The target was a lipocalin-like domain-containing protein from Mycobacteriaceae.

Target sequence: MTSVIASDCAGLWRRTLLIGADGTRDTGTDVMWLQGPTAYVDTRGFAGTLHQRGDVFEWHREVDVEPPGPHPDAGAMHWDGDTLVETGVHESYVEHWQREARPTSPCGAVFVRGPDGRPGLVVRAGDLFGWAGGGVVVIDAVGSPRWTALQPSDNQIRANGVRWIIERYEGVVNQ

Starting minibinder sequence: ERRLYRLRLDDGGFIDLAFFDFFADDDFDSFYDEENDYYYFRFYYDIGLYLLVRVRNKDALEEV

All structures were computed rather than measured, and each substitution's effect was inferred from the predicted interface.

The first candidate, Phe31Tyr + Val53Ala, was expected to enhance affinity over the starting design. In binder strand 5, Val53 had rested against target Val136, whereas alanine only grazed Gly135 and Val136. Position 31, in strand 3, had no steady target contact in either form. Binder Arg54 also ceased to lie near target Arg118, which may have eased charge repulsion. Neither substitution could be credited alone, and both were kept in the reference, the running best design.

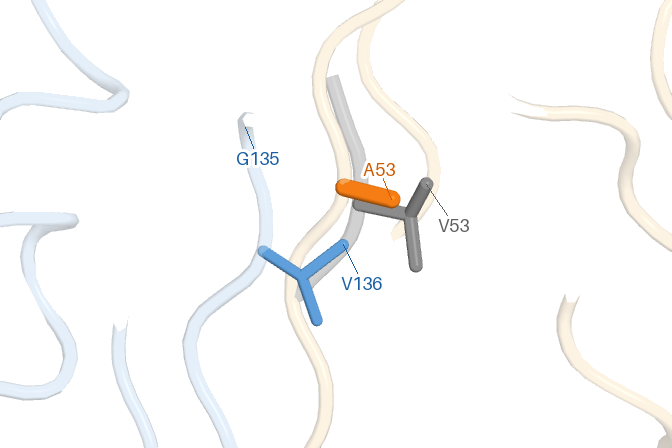
Val53Ala beside target Gly135 and Val136, with the old side chain gray, the new one orange and target residues blue. In every panel, a dashed line is a polar contact in that particular model; the description keeps to bonds found in a majority of the models.

Ile15Tyr + Gly48Val was strongly disfavored by the calculation and was dropped. Binder Ile15, in strand 2, had lain against target Val136 and Asn160, while loop residue Gly48 had brushed target Ile139. The candidate could not be placed reliably, so crowding by tyrosine or strain in a loop deprived of glycine remained conjecture.

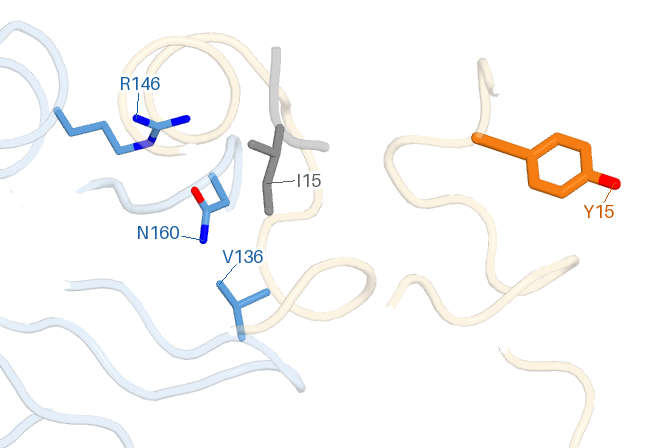
Ile15Tyr laid onto the reference pose, near target Val136, Arg146 and Asn160.

For Tyr44Phe + Leu51Lys, the predicted effect was strongly negative, and the reference stood. In binder strand 5, Lys51 retained leucine's contact with target Val138 but brought a positive charge up against target Arg146, a plausible source of repulsion. In strand 4, Phe44 kept only a trace of tyrosine's contact with target Asp30.

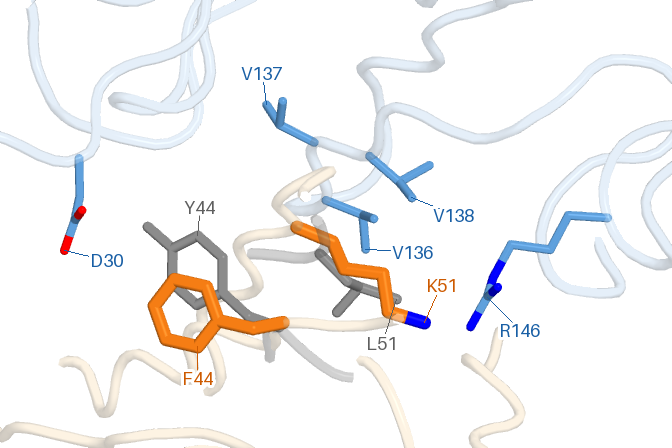
Leu51Lys and Tyr44Phe with target Asp30, Val138 and Arg146.

Leu52Phe + Arg54Gly was predicted to diminish binding sharply and was set aside. These strand 5 positions had formed backbone hydrogen bonds with target Val137 and Gly135, respectively, and Arg54 had also leaned on target Val65 and bonded to its backbone. No dependable pose emerged. Glycine may have loosened the strand pairing, though its effect could not be separated from phenylalanine's.

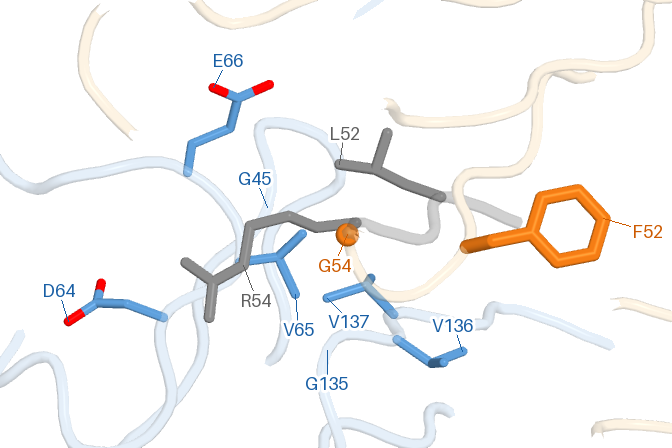
Leu52Phe + Arg54Gly laid onto the reference pose, with target Val65, Gly135 and Val137.

Leu49Lys + Tyr50Ile left predicted affinity essentially unchanged and was not adopted. In binder strand 5, lysine met target Asp140 as leucine had. Ile50 gave up tyrosine's hydrogen bond to the target Thr43 backbone and its contact with Met32, but touched Asp30 and Thr43 and stayed paired with the Ile139 backbone. Tyrosine thus appeared replaceable, at least alongside Lys49.

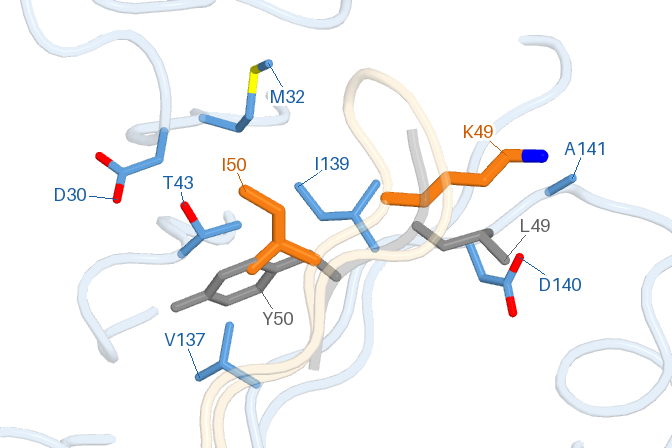
Tyr50Ile and Leu49Lys among target Asp30, Met32, Thr43, Ile139 and Asp140.

The calculation disfavored Phe14His + Tyr40Arg, leaving the reference in place. In binder strand 2, His14 preserved the backbone bond to target Asn160 but lost phenylalanine's contact with Gly161. In strand 4, Arg40 formed a salt bridge with target Glu66, which tyrosine had only skimmed, and binder Ile15 and Asp16 reached target Arg146. These gains apparently did not cover the cost of the pair.

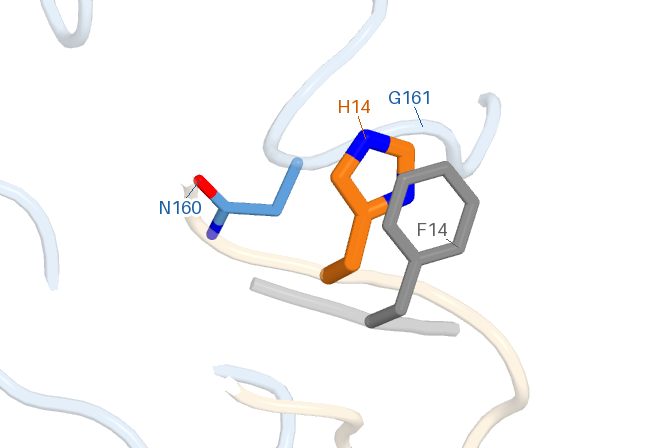
Phe14His next to target Asn160 and Gly161.

Leu51Phe + Arg54Leu was expected to reduce affinity greatly and was discarded. It put a bulky ring where binder Leu51 had met target Val138, and removed the polar side chain suited to bonding with the target Val65 backbone. Either could have disturbed strand 5, but the modelled pose was too uncertain to show how.

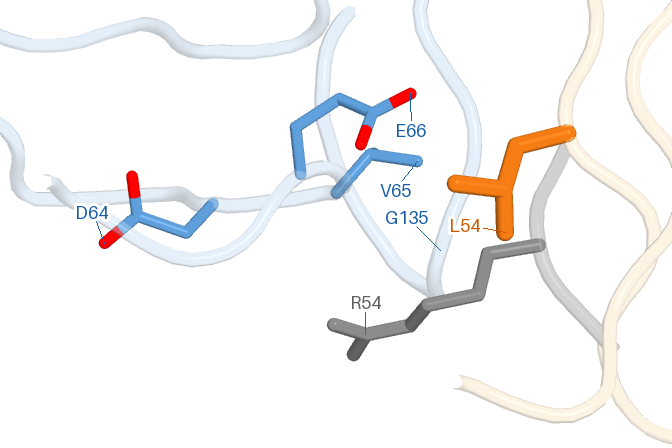
Arg54Leu superimposed on the reference pose, near target Asp64, Val65, Glu66 and Gly135.

The predicted effect of Tyr40Ile + Arg54Val was negative, so neither was kept. Binder Val54 still paired with the target Gly135 backbone and touched Val65, but its side chain could not reproduce arginine's hydrogen bond. Binder Ile40 lost tyrosine's faint contacts with target Val65 and Glu66. Both residues generally suit strands, but they probably held this target loop less well.

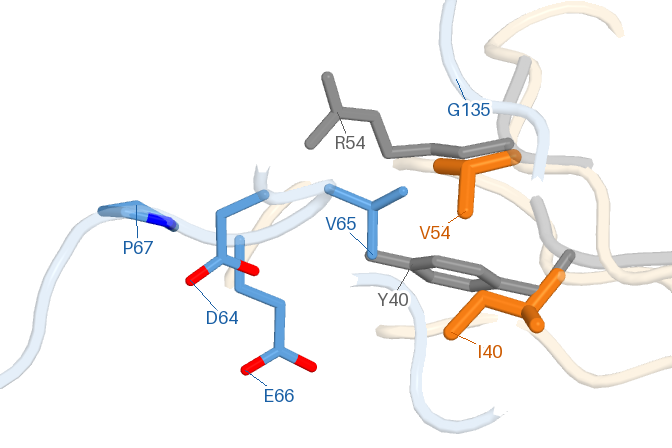
Arg54Val and Tyr40Ile facing target Val65, Glu66 and Gly135.

Asp11Asn + Leu49Met was predicted to boost binding substantially. Where binder Leu49 had met the charged target Asp140, flexible methionine settled against Met32 and Ile139, a likelier home for a hydrophobic side chain. Loop residue 11 lost its charge and remained peripheral, with glancing contacts that now included target Asp116 and Trp164 instead of Arg118.

Nearby, binder Tyr45 gained contact with target Val138 and a hydrogen bond to the Ile139 backbone. Binder Tyr50 lost its own backbone bond to Ile139 and reached target Asp30, while binder Ile15 left target Asn160. Repacking around methionine was a plausible explanation, although neither substitution was isolated. Both were carried into the new reference.

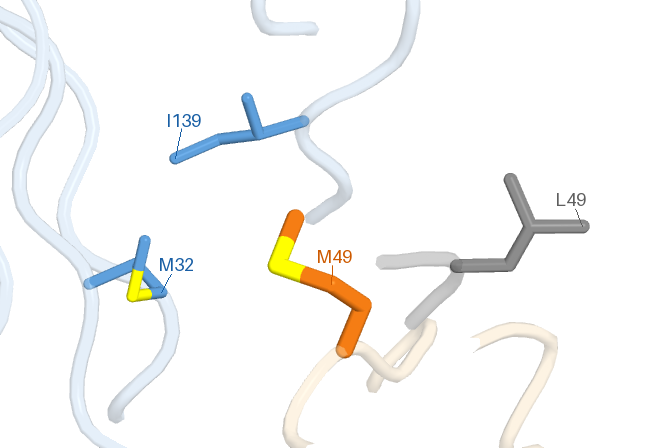
Leu49Met with target Met32 and Ile139, the old binder laid onto the new pose.

Against that reference, Leu9Thr + Leu52Phe was disfavored by the calculation and was not retained. In binder strand 1, the smaller Thr9 kept target Val136 but lost Asn160. Binder Phe52 maintained leucine's contacts and extended to target Thr43, Arg44 and Gly45. The pose shifted, however, parting binder Tyr40 from target Val65 and binder Tyr45 from target Val138. Making room for the ring may have cost those contacts.

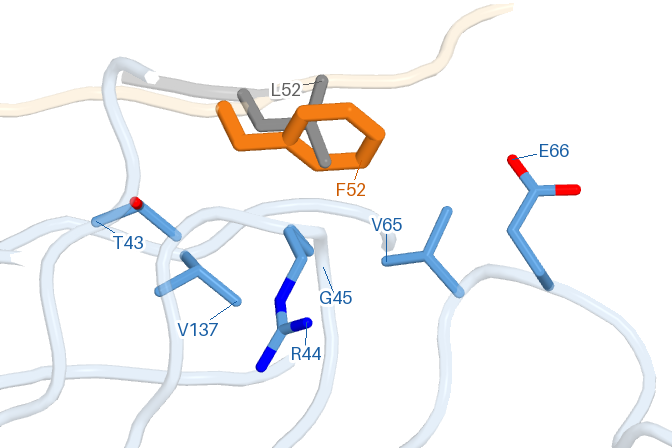
Leu52Phe amid target Thr43, Arg44, Gly45, Val65 and Val137.

A large reduction in affinity was expected from Ile15Phe + Glu35Lys, which was rejected. Binder Phe15 spread beyond target Val136 to Val138, Arg146 and Asn160. Meanwhile, binder Tyr45 lost target Val138 and its bond to Ile139, and binder Tyr40 lost its bond to target Val65. The ring may have displaced better interactions. Loop position 35 had no steady target contact before or after, but its charge reversal could also have mattered.

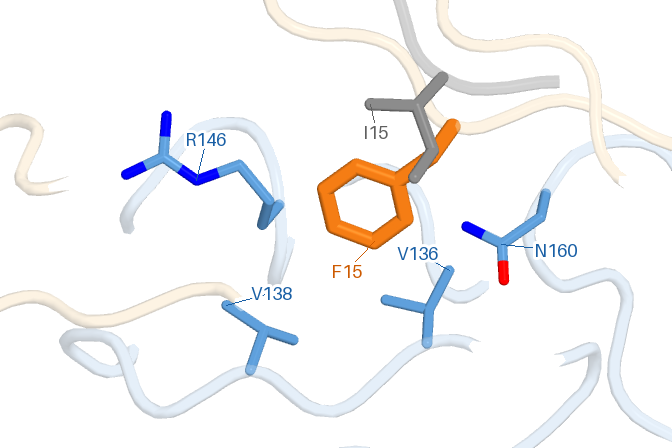
Ile15Phe against target Val136, Val138, Arg146 and Asn160.

Phe14Ile + Tyr50Phe had a negative predicted effect, and the reference held. Binder Ile14 kept its backbone bond to target Asn160 but no longer covered Gly161. Lacking a hydroxyl, binder Phe50 lost the hydrogen bonds to the target Asp30 and Thr43 backbones, though it touched Val137 and paired with Ile139. Binder Tyr45 traded target Val138 and Ile139 for Asp140, suggesting that the reference's arrangement had partly come undone.

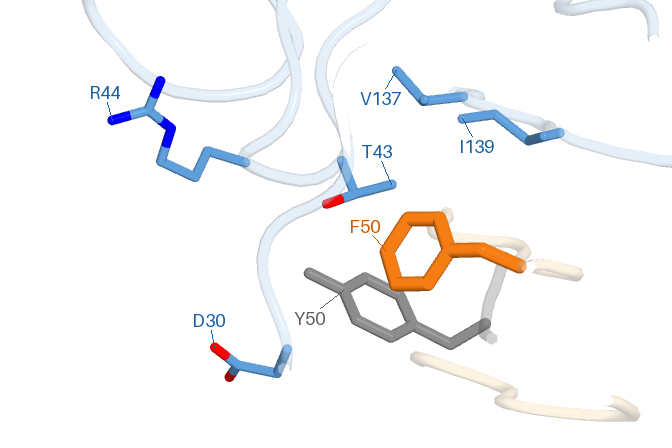
Tyr50Phe with target Asp30, Thr43, Val137 and Ile139.

The calculation heavily disfavored Tyr50Phe + Leu51Glu, and it went no further. Binder position 50 again lost its bonds to target Asp30 and Thr43. Binder Glu51 formed a salt bridge with target Arg146 and still touched Val138, but lost Val136. With lysine also faring poorly here in an earlier pair, this valine-lined surface seemed to prefer a hydrophobic partner to either charge.

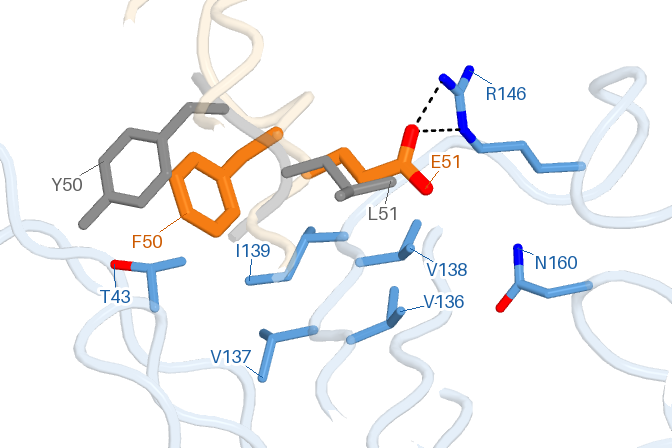
Tyr50Phe + Leu51Glu near target Thr43, Val136, Val138, Ile139 and Arg146.

Phe14Ile + Ile15Phe was predicted to diminish binding and was not taken forward. Swapping these strand 2 neighbors removed position 14's contact with target Gly161 and moved position 15 from target Val136 to Arg146 and Asn160. The backbone bond to Asn160 survived and the composition was unchanged, pointing to side-chain placement as the likely issue.

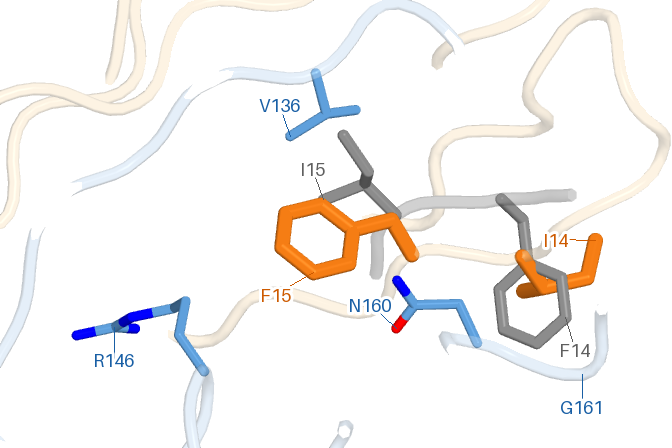
Ile15Phe and Phe14Ile beside target Val136, Arg146, Asn160 and Gly161.

With Tyr44Lys + Tyr50Phe, affinity was expected to fall, so the reference remained. Binder Lys44 turned a marginal contact with target Asp30 into a salt bridge. Yet the side-chain hydrogen bonds from binder positions 40, 45 and 50 to the target backbone disappeared. A charge pair, which must compete with water, was perhaps poor compensation.

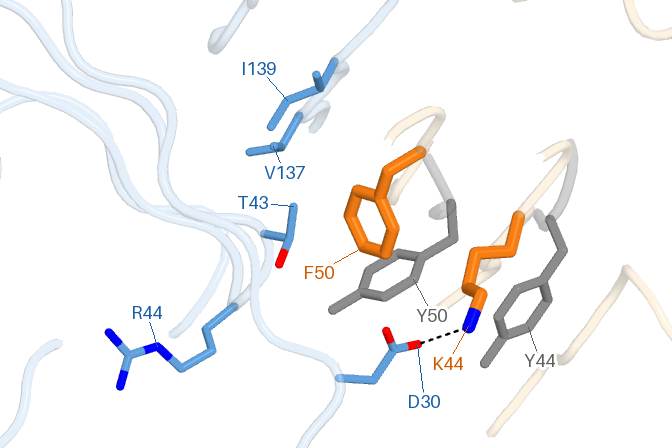
Tyr50Phe and Tyr44Lys with target Asp30, Thr43 and Ile139.

The predicted effect of Tyr50Thr + Leu51Phe was strongly negative, and the pair was dropped. The short binder Thr50 still touched target Thr43, but its hydroxyl made none of tyrosine's bonds. Binder Phe51 kept target Val138 while losing Val136, and binder Met49 came away from target Met32. Reach and shape appeared to matter beyond simply supplying a hydroxyl and a hydrophobic group.

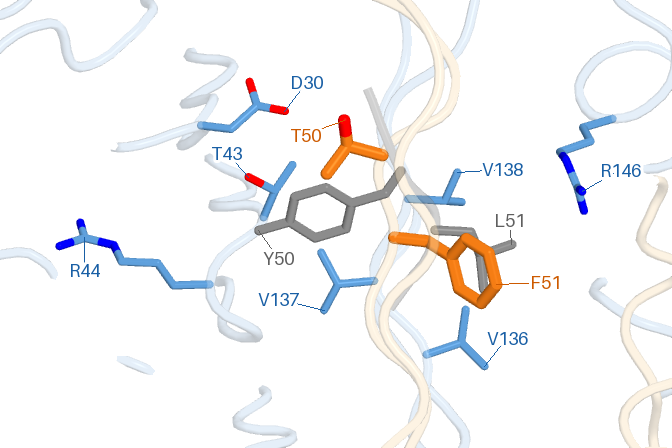
Tyr50Thr + Leu51Phe opposite target Asp30, Thr43, Val136 and Val138.

Tyr50Phe + Leu52Lys was disfavored by the calculation and did not replace the reference. Binder Lys52 stayed paired with target Val137, bonded to the Arg44 backbone and formed a salt bridge with Glu66. However, binder positions 40 and 52 both lost target Val65, and Phe50 again lacked tyrosine's hydroxyl bonds. The new polar contacts seemingly did not offset these losses.

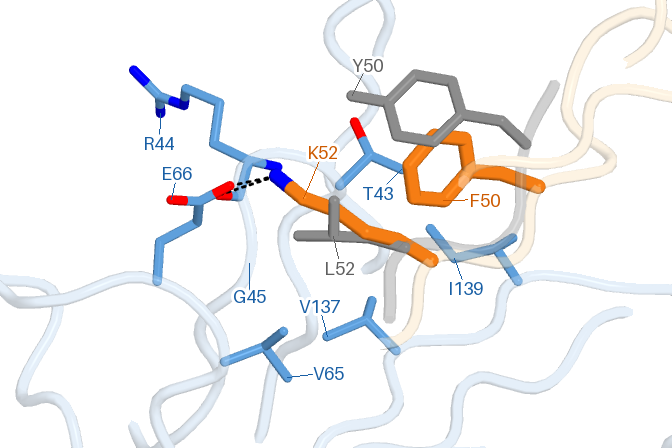
Leu52Lys and Tyr50Phe among target Thr43, Arg44, Val65, Glu66 and Val137.

Asp33Val + Tyr44Lys was expected to reduce affinity and was not kept. In binder strand 3, position 33 lost a slight contact with target Pro67. Binder Lys44 again bridged to target Asp30, and binder Tyr40 and Tyr45 again lost their bonds to the target backbone, this time with Tyr50 intact. That cast suspicion on lysine, without excluding a cost from valine.

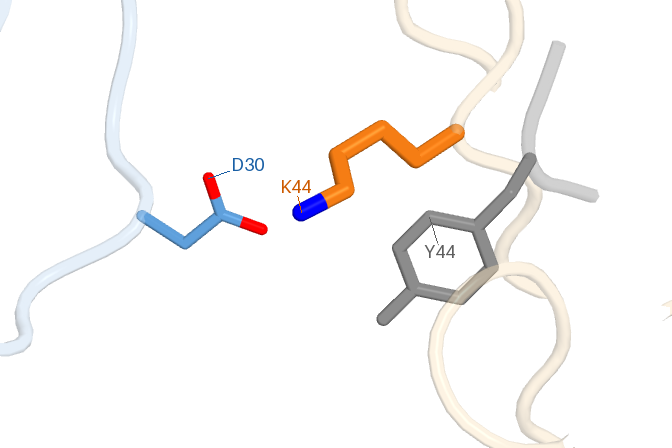
Tyr44Lys next to target Asp30.

The best design overall carried Asp11Asn + Phe31Tyr + Leu49Met + Val53Ala. It had a confidently modelled interface and was predicted to bind far better than the start.

Final sequence: ERRLYRLRLDNGGFIDLAFFDFFADDDFDSYYDEENDYYYFRFYYDIGMYLLARVRNKDALEEV

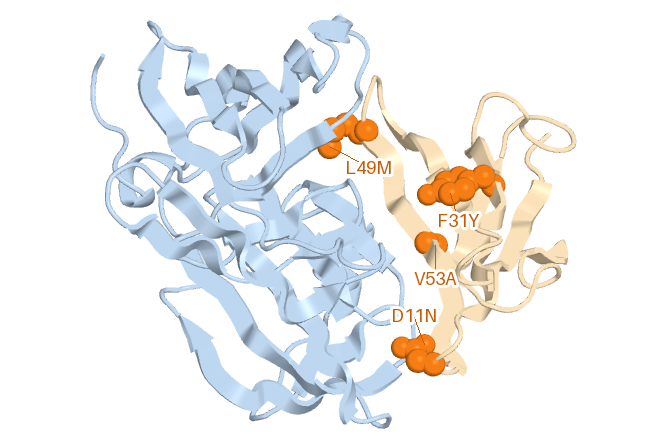
The final complex, with the target pale blue, the binder pale orange and side chains that differ from the start as orange spheres.

The predictions favored a binder that paired its strand 5 backbone with target Gly135 and Val137 through positions 54 and 52, with a further backbone anchor from position 14 to target Asn160. Around this frame they favored aliphatic side chains: binder Leu9, Ile15 and Leu51 over target Val136, with Leu51 also reaching Val138, and binder Leu52 against target Val65. Binder Phe14 supplied a ring over target Gly161. A flexible Met49 against target Met32 and Ile139 and a small Ala53 each belonged to a favored pair.

The preferred polar contacts ran from long binder side chains to the target backbone: Tyr40 and Arg54 to Val65, Tyr45 to Ile139, and Tyr50 to Asp30 and Thr43, although Ile50 was tolerated beside Lys49 in an earlier reference. The predictions argued against aromatic rings at binder positions 15, 51 and 52, either charge at 51, phenylalanine or threonine at 50, and replacing Phe14 or Arg54. Because substitutions always came in pairs, these preferences remained inferences. No candidate that added a salt bridge to target Asp30, Glu66 or Arg146 was favored, suggesting that hydrophobic fit and hydrogen bonds to the target backbone deserved priority.